# Recognition of a Rosaceae pentatricopeptide protein by a nanobody

The target, a putative pentatricopeptide protein or one domain of it: MQELKIHPTEETFTCMINVYSSLGMFRNITFLWGDMKRNMDNGNLVVSRDLYEYLLLNFVRGGYFERVMEVINYMKEHSMFADKWMYRSEFLKLHKNLYRNLKASEARTYAQRKRLEYVQAFRKWVGID

The starting nanobody: QVQLQESGGGLVQAGDSLRLSCTTSGSLFRFLEMGWFRQAPGEEREFGASINFVGRTKYADSVKGRFTISRDNAKNTVYLQMNSLKAEDTAVYYCAAKFPGSGGRPFNAEYWGQGTQVTVSS

Here is the predicted structure of the unmutated complex.
């Protein structure tokens, strides 16, 4: 029995990310990121710098700060450096209330504490402190 | 940071053609939806044309058939070809951009250029 092997291209992932982004379905982009990581690890996918930055934008907008820090680490491993100014701007526009609420008294659950840690790591990375 | 720079405006005669360009800074141009708006003195800024990341276009009724929006992802540039210009096309023309997922009608721009003046004399 013949095994069918299909490896999505960068353009395939780009199209799917664009569709989900236009629908505001940022959680689905995290699943695509999972598939992208597996394909990169297997040598079946090379991701361009501009697609990494597009993932960063979508994860910042969606509030998926663990995924943001993962993408940053992947970029660093490939000697790619993002322009931090846009992501700093997006954060200050969209998520300052999130940070304020998490900081004030909100680290009550393990999940909320982890979220705060990733938001703080992101804030340090973009230079907000 | 997405920054937009328009060029190509000027003074032309009615019936002439003019091509506007808008160059975008940064690495994310191919993911942007791009548009052109215009504003005549004393009026609200109005939608003219848009083009999304796959090249689908939309036009205001006032410019349909006369204006064509296009993009060149290799040059990070969007164009507005304006044909059969009329005196009522006189306005400041603004390049506009957004990422997908922004609502609003018909184009809820997130980024704006400084504008370029187009003046059409009779």
């Amino acid at each position: 029995m013949q095994e069918l092997k299909i490896h999505p291209t960068e353009e395939t992932f780009t199209c799917m990310i664009n569709v989900y982004s236009s629908l505001g379905m940022f959680r689905n982009i995290t699943f695509l990121w999972g598939d992208m990581k597996r394909n990169m690890d297997n040598g079946n996918l090379v991701v361009s710098r501009d697609l990494y930055e597009y993932l960063l934008l979508n994860f910042v907008r969606g509030g998926y700060f663990e995924r943001v820090m993962e993408v940053i680490n992947y970029m660093k491993e490939h000697s790619m450096f993002a322009d931090k100014w846009m992501y700093r701007s997006e954060f200050l526009k969209l998520h300052k209330n999130l940070y304020r609420n998490l900081k004030a008294s909100e680290a009550r659950t393990y999940a909320q504490r982890k979220r705060l840690e990733y938001v703080q790591a992101f804030r340090k990375w973009v230079g907000i402190d | 940071q997405v920054q937009l720079q328009e060029s190509g405006g000027g003074l032309v005669q009615a019936g002439d053609s003019l091509r506007l360009s808008c160059t975008t800074s940064g690495s994310l141009f191919r993911f942007l939806e791009m548009g052109w708006f215009r504003q005549a003195p004393g009026e609200e800024r109005e939608f003219g044309a848009s083009i999304n990341f796959v090249g689908r276009t939309k036009y205001a009724d006032s410019v349909k058939g006369r204006f064509t929006i296009s993009r060149d992802n290799a040059k990070n540039t969007v164009y507005l070809q304006m044909n059969s210009l009329k005196a009522e096309d006189t306005a400041v023309y603004y390049c506009a951009a957004k990422f997908p997922g922004s609502g609003g009608r018909p184009f809820n721009a997130e980024y704006w250029g400084q504008g370029t003046q187009v003046t059409v004399s009779s």

The site was largely helical. From the binder's CDR1, Leu28 and Phe31 lay against target Tyr54 and its neighbours, while Arg30 formed a salt bridge with target Asp50. Phe53 of CDR2 rested on target Asn18. In CDR3, Phe99 covered target Leu57, Arg61 and Met86, and Glu110 paired with that same arginine.

Residues are numbered sequentially along each chain, not by an antibody scheme. All structures and binding effects described here were computed, not measured.

## Ser27Tyr/Ser102Arg

The Ser27Tyr/Ser102Arg variant looked, in prediction, like a better binder than the starting nanobody. Position 27 traded a hydrogen bond to target Glu53 for packing against target Arg49 and Glu53, whose long side chains can support a ring. Neither residue at 102 held a steady contact. Tyrosine was thus the more visible contributor, although the changes were not separated here. This variant became the parent sequence.

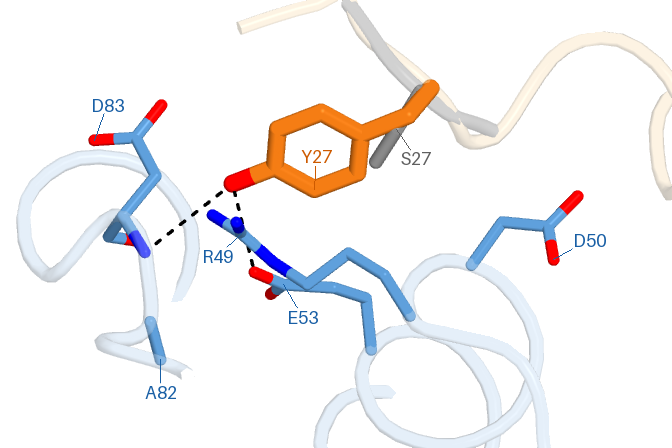
Ser27Tyr near target Arg49, Asp50 and Glu53, with the old side chain gray, the new one orange and target residues blue. These views use one predicted model apiece and draw its polar contacts as dashes; a bond that most other predictions lack is treated as absent in the text.

## Phe53Leu/Gly101Thr

The computed reading of Phe53Leu/Gly101Thr was a probable gain in affinity. Leu53 only grazed target Asn18, where phenylalanine had packed, and Thr101 was as marginal at target Ser22 as glycine had been. Binder Val2 gained contact with target Met86, while binder Pro100 drew back from target Ser22. These shifts did not clearly explain the gain. Both changes entered the parent sequence.

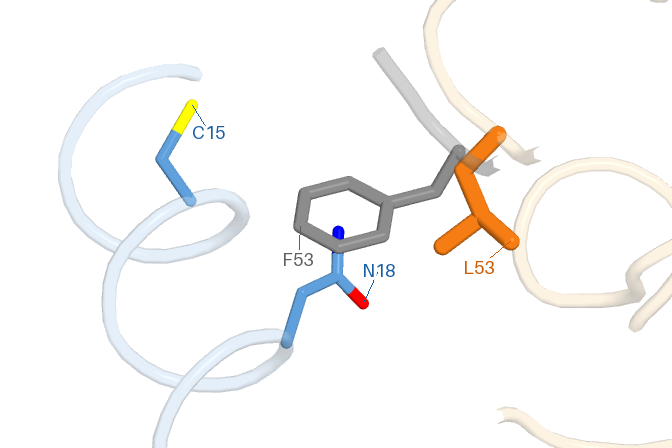
Phe53Leu beside target Cys15 and Asn18.

## Tyr27Ser

With Tyr27Ser, predicted engagement with the target faded sharply. In the parent sequence, Tyr27 now hydrogen-bonded to target Arg49 and lay across Arg49, Asp50 and Glu53; serine kept only the Asp50 contact. This reversal isolated the value of tyrosine, which probably came from its broad ring and far-reaching hydroxyl. Tyr27 stayed.

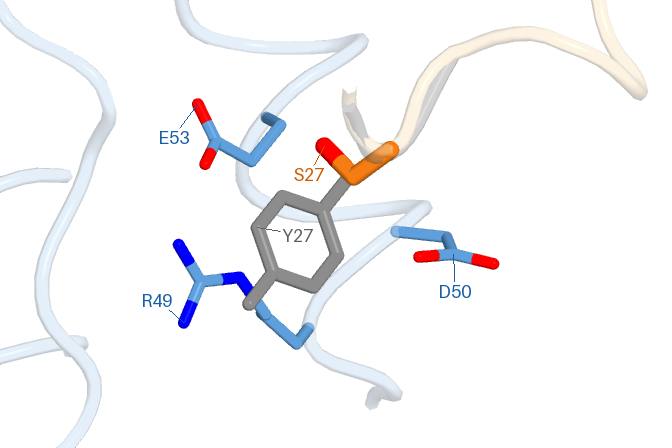
Tyr27Ser against target Arg49, Asp50 and Glu53.

## Pro100Glu/Tyr111Leu

The Pro100Glu/Tyr111Leu variant was expected to bind far more weakly than the parent sequence. Pro100 had merely brushed target Ser21 and Ser22, and Tyr111 target Arg61, Met86 and Glu90, yet the variant could not be placed reliably. A disturbed CDR3 shape was one possible cause. Neither change was kept.

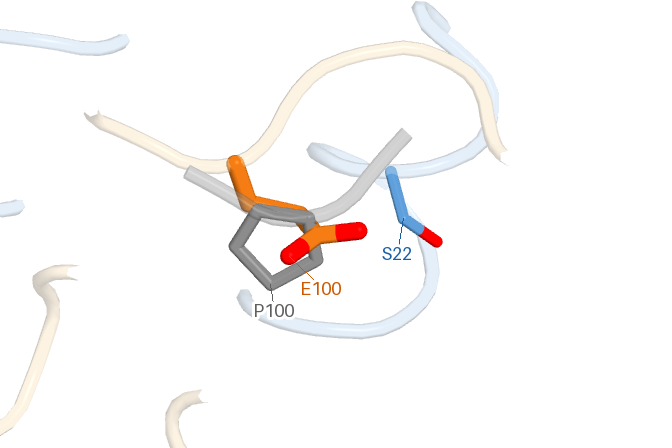
Pro100Glu near target Ser22.

## Leu28Phe/Glu110Tyr

As modelled, Leu28Phe/Glu110Tyr looked like a much worse binder than the parent sequence. Leu28 had fitted among target Glu53, Tyr54 and Met86, and Glu110 had formed a salt bridge with target Arg61. No dependable complex emerged, perhaps through crowding at 28, loss of charge at 110, or both. The pair was dropped.

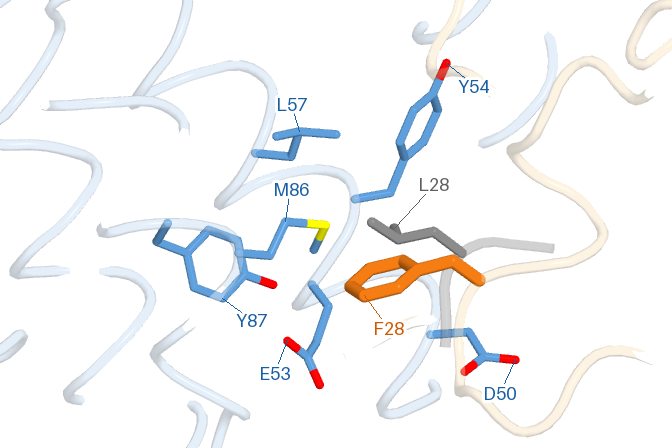
Leu28Phe among target Glu53, Tyr54, Leu57 and Met86.

## Pro100Asn

For Pro100Asn, the prediction was probably no real difference in affinity. Unlike the loosely touching proline, asparagine hydrogen-bonded to the backbone of target Asn18 and packed against target Ser22. However, binder Phe99 lost contact with target Tyr54, which may have offset those gains. The parent sequence kept proline.

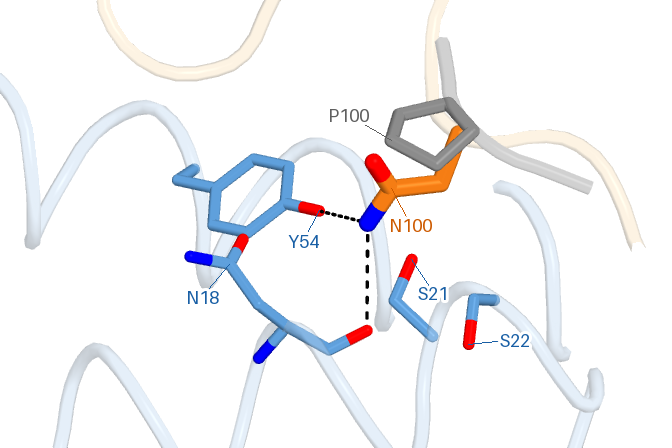
Pro100Asn with target Asn18, Ser21, Ser22 and Tyr54.

## Leu53Tyr/Arg102Ser

Modelled engagement weakened with Leu53Tyr/Arg102Ser. Tyr53 met target Asn18 more fully than leucine had. But Arg102, which in the parent sequence now made a main-chain hydrogen bond with target Ser22 and leaned on target Leu23, gave way to a serine with no lasting contact. That loss was a plausible cause, though the tyrosine could also have contributed. Both changes were set aside.

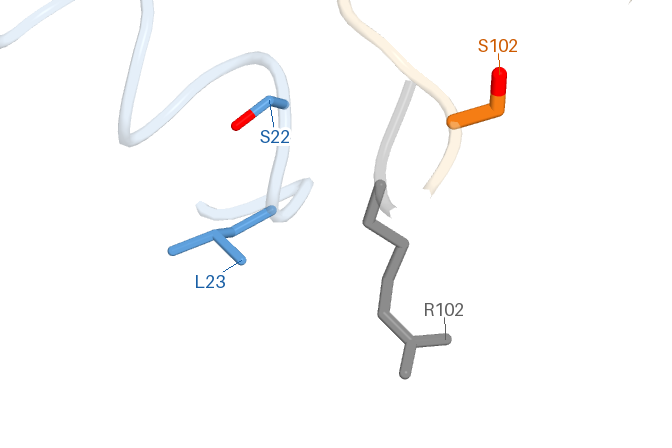
Arg102Ser beside target Ser22 and Leu23.

## Phe31Leu/Pro100Ser

Far weaker binding than that of the parent sequence was predicted for Phe31Leu/Pro100Ser. Phe31 had covered target Asp50, Leu51 and Tyr54, whereas Pro100 was peripheral. The variant found no convincing placement and was discarded. Loss of the ring was the likelier cause, but a more flexible CDR3 could not be excluded.

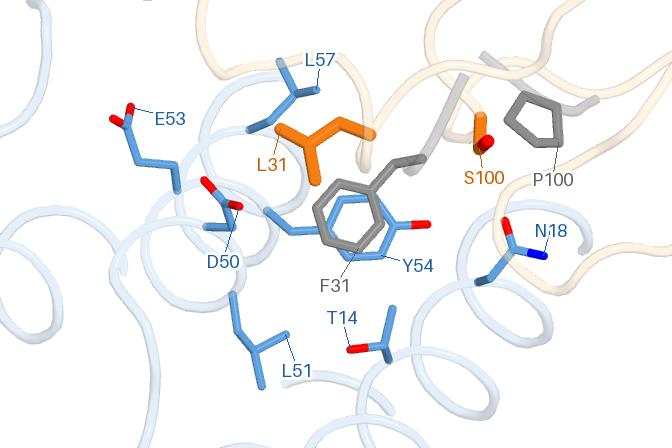
Phe31Leu/Pro100Ser with target Asn18, Asp50, Leu51 and Tyr54.

## Thr101Leu

The Thr101Leu variant appeared in the calculations to be a much poorer binder than the parent sequence. Both residues only skimmed target Ser22, so the contacts left the result unexplained. Threonine, smaller and β-branched, may have suited the loop better, and it was retained.

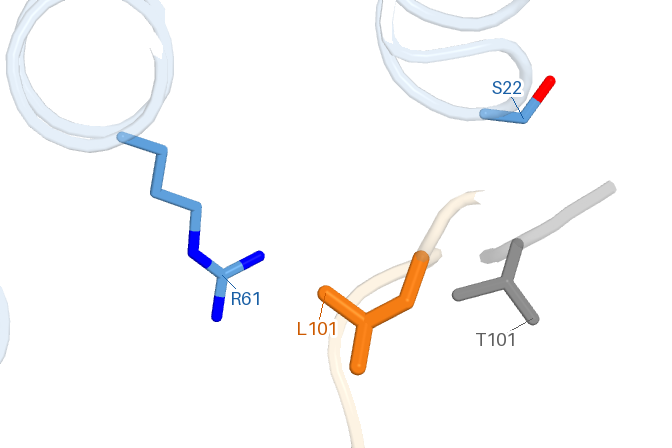
Thr101Leu with target Ser22 and Arg61.

## Arg30Val

The computed verdict on Arg30Val was probably a large loss in affinity. Arg30 had formed salt bridges with target Glu10 and Asp50 and a hydrogen bond to target Ser48. Valine offered neither the reach nor the charge for this acidic patch, which presumably explained why no reliable complex was found. Arginine remained.

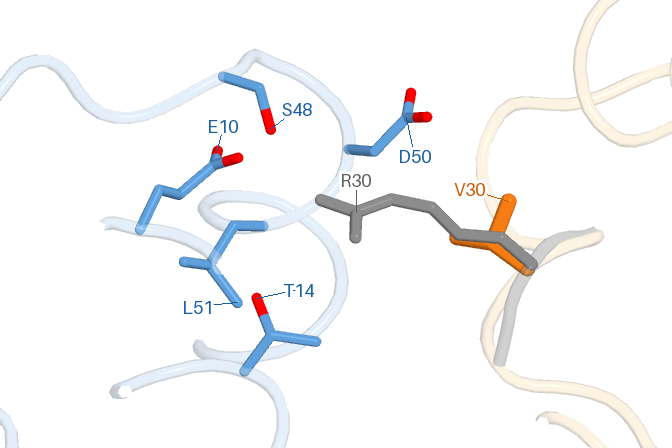
Arg30Val, overlaid on the parent sequence's pose, near target Glu10, Ser48 and Asp50.

## Phe31Asn

Predicted engagement fell steeply with Phe31Asn. A small polar amide replaced the ring that had lain on target Asp50, Leu51 and Tyr54, and the binder's position became uncertain. This single change suggested that the patch needed a broad nonpolar partner. It was not adopted.

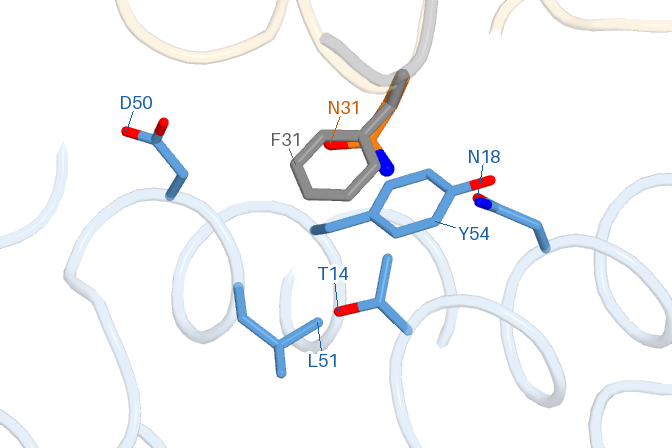
Phe31Asn, overlaid on the parent sequence's pose, near target Asp50, Leu51 and Tyr54.

## Leu28Lys/Arg30Met

The Leu28Lys/Arg30Met variant was expected to show much weaker binding than the parent sequence. Lysine brought a charge where leucine had met target Tyr54 and Met86, while methionine removed the charge facing target Glu10 and Asp50. Either could have accounted for the lack of a settled pose, and neither was carried forward.

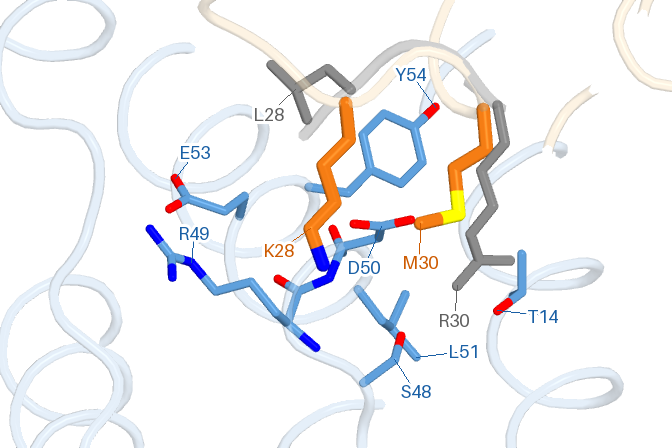
Leu28Lys/Arg30Met, overlaid on the parent sequence's pose, near target Ser48, Asp50, Glu53 and Tyr54.

## Tyr27Thr/Arg102Tyr

In the model, Tyr27Thr/Arg102Tyr looked like a far worse binder than the parent sequence. Thr27 scarcely reached target Arg49, Asp50 and Glu53, whereas Tyr102 preserved the main-chain bond to target Ser22 and packed against Ser22 and Leu23. Binder Glu110 also came near the like-charged target Glu90. The earlier serine result pointed to position 27, without clearing 102. The parent sequence stood.

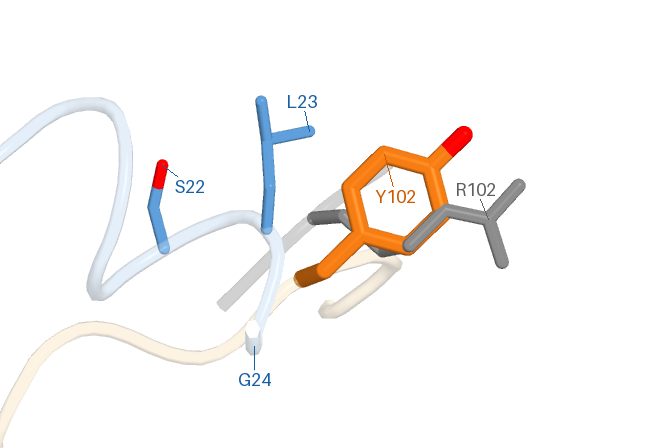
Arg102Tyr beside target Ser22, Leu23 and Gly24.

## Leu53Ile

The prediction for Leu53Ile was a probable gain in affinity. Isoleucine settled against target Asn18, which leucine had only grazed, and binder Arg102 added packing against target Ser22. Phenylalanine and tyrosine had also reached Asn18, so the advantage may have lain in isoleucine's compact, β-branched shape rather than in contact alone. The change joined the parent sequence.

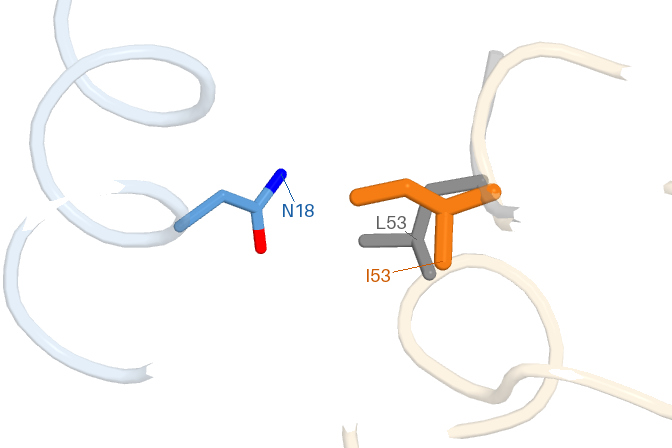
Leu53Ile beside target Asn18.

## Tyr27Ser/Pro100Asn

Computed engagement declined with Tyr27Ser/Pro100Asn. Ser27 touched target Asp50 and hydrogen-bonded to target Glu53, but gave up tyrosine's hold on Arg49. Asn100 packed against target Ser22 while binder Arg102 ceased to. The earlier single changes implicated the loss of tyrosine, and the pair was rejected.

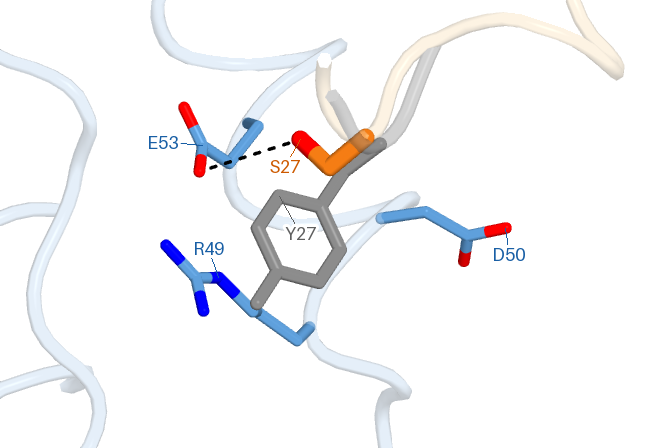
Tyr27Ser with target Arg49, Asp50 and Glu53.

## The resulting design

The best design carried Ser27Tyr/Phe53Ile/Gly101Thr/Ser102Arg. It was predicted to bind far better than the starting nanobody, through a confidently modelled interface.

Its sequence: QVQLQESGGGLVQAGDSLRLSCTTSGYLFRFLEMGWFRQAPGEEREFGASINIVGRTKYADSVKGRFTISRDNAKNTVYLQMNSLKAEDTAVYYCAAKFPTRGGRPFNAEYWGQGTQVTVSS

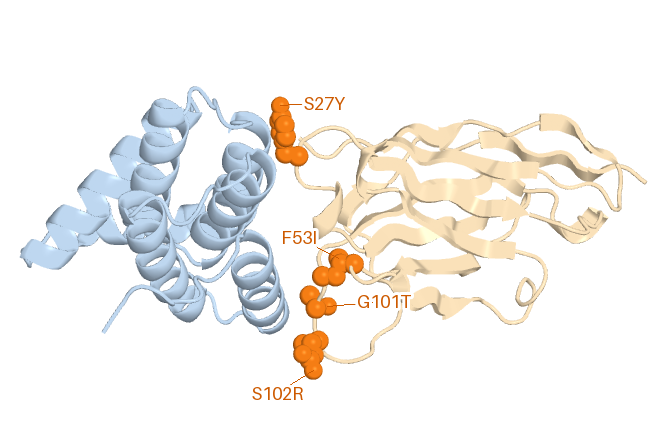
The final complex, with the target pale blue, the binder pale orange and side chains that differ from the start as orange spheres.

## What the target asked of a binder

The predictions favored an interface built around CDR1: tyrosine at 27 across target Arg49, Asp50 and Glu53, arginine at 30 for target Glu10 and Asp50, and phenylalanine at 31 on target Leu51 and Tyr54. Binder Leu28 and Phe99 supplied nonpolar cover for target Tyr54 and Met86, and binder Glu110 balanced target Arg61, although none of these three was changed alone.

At the margin, the predictions preferred isoleucine at 53 against target Asn18, threonine over leucine at 101 and, less certainly, a long side chain such as arginine at 102 along target Ser22 and Leu23. Position 100 accepted proline or asparagine.

They argued against shrinking position 27, removing the charge at 30 or the ring at 31, and assuming that a CDR3 residue with little contact was free to vary.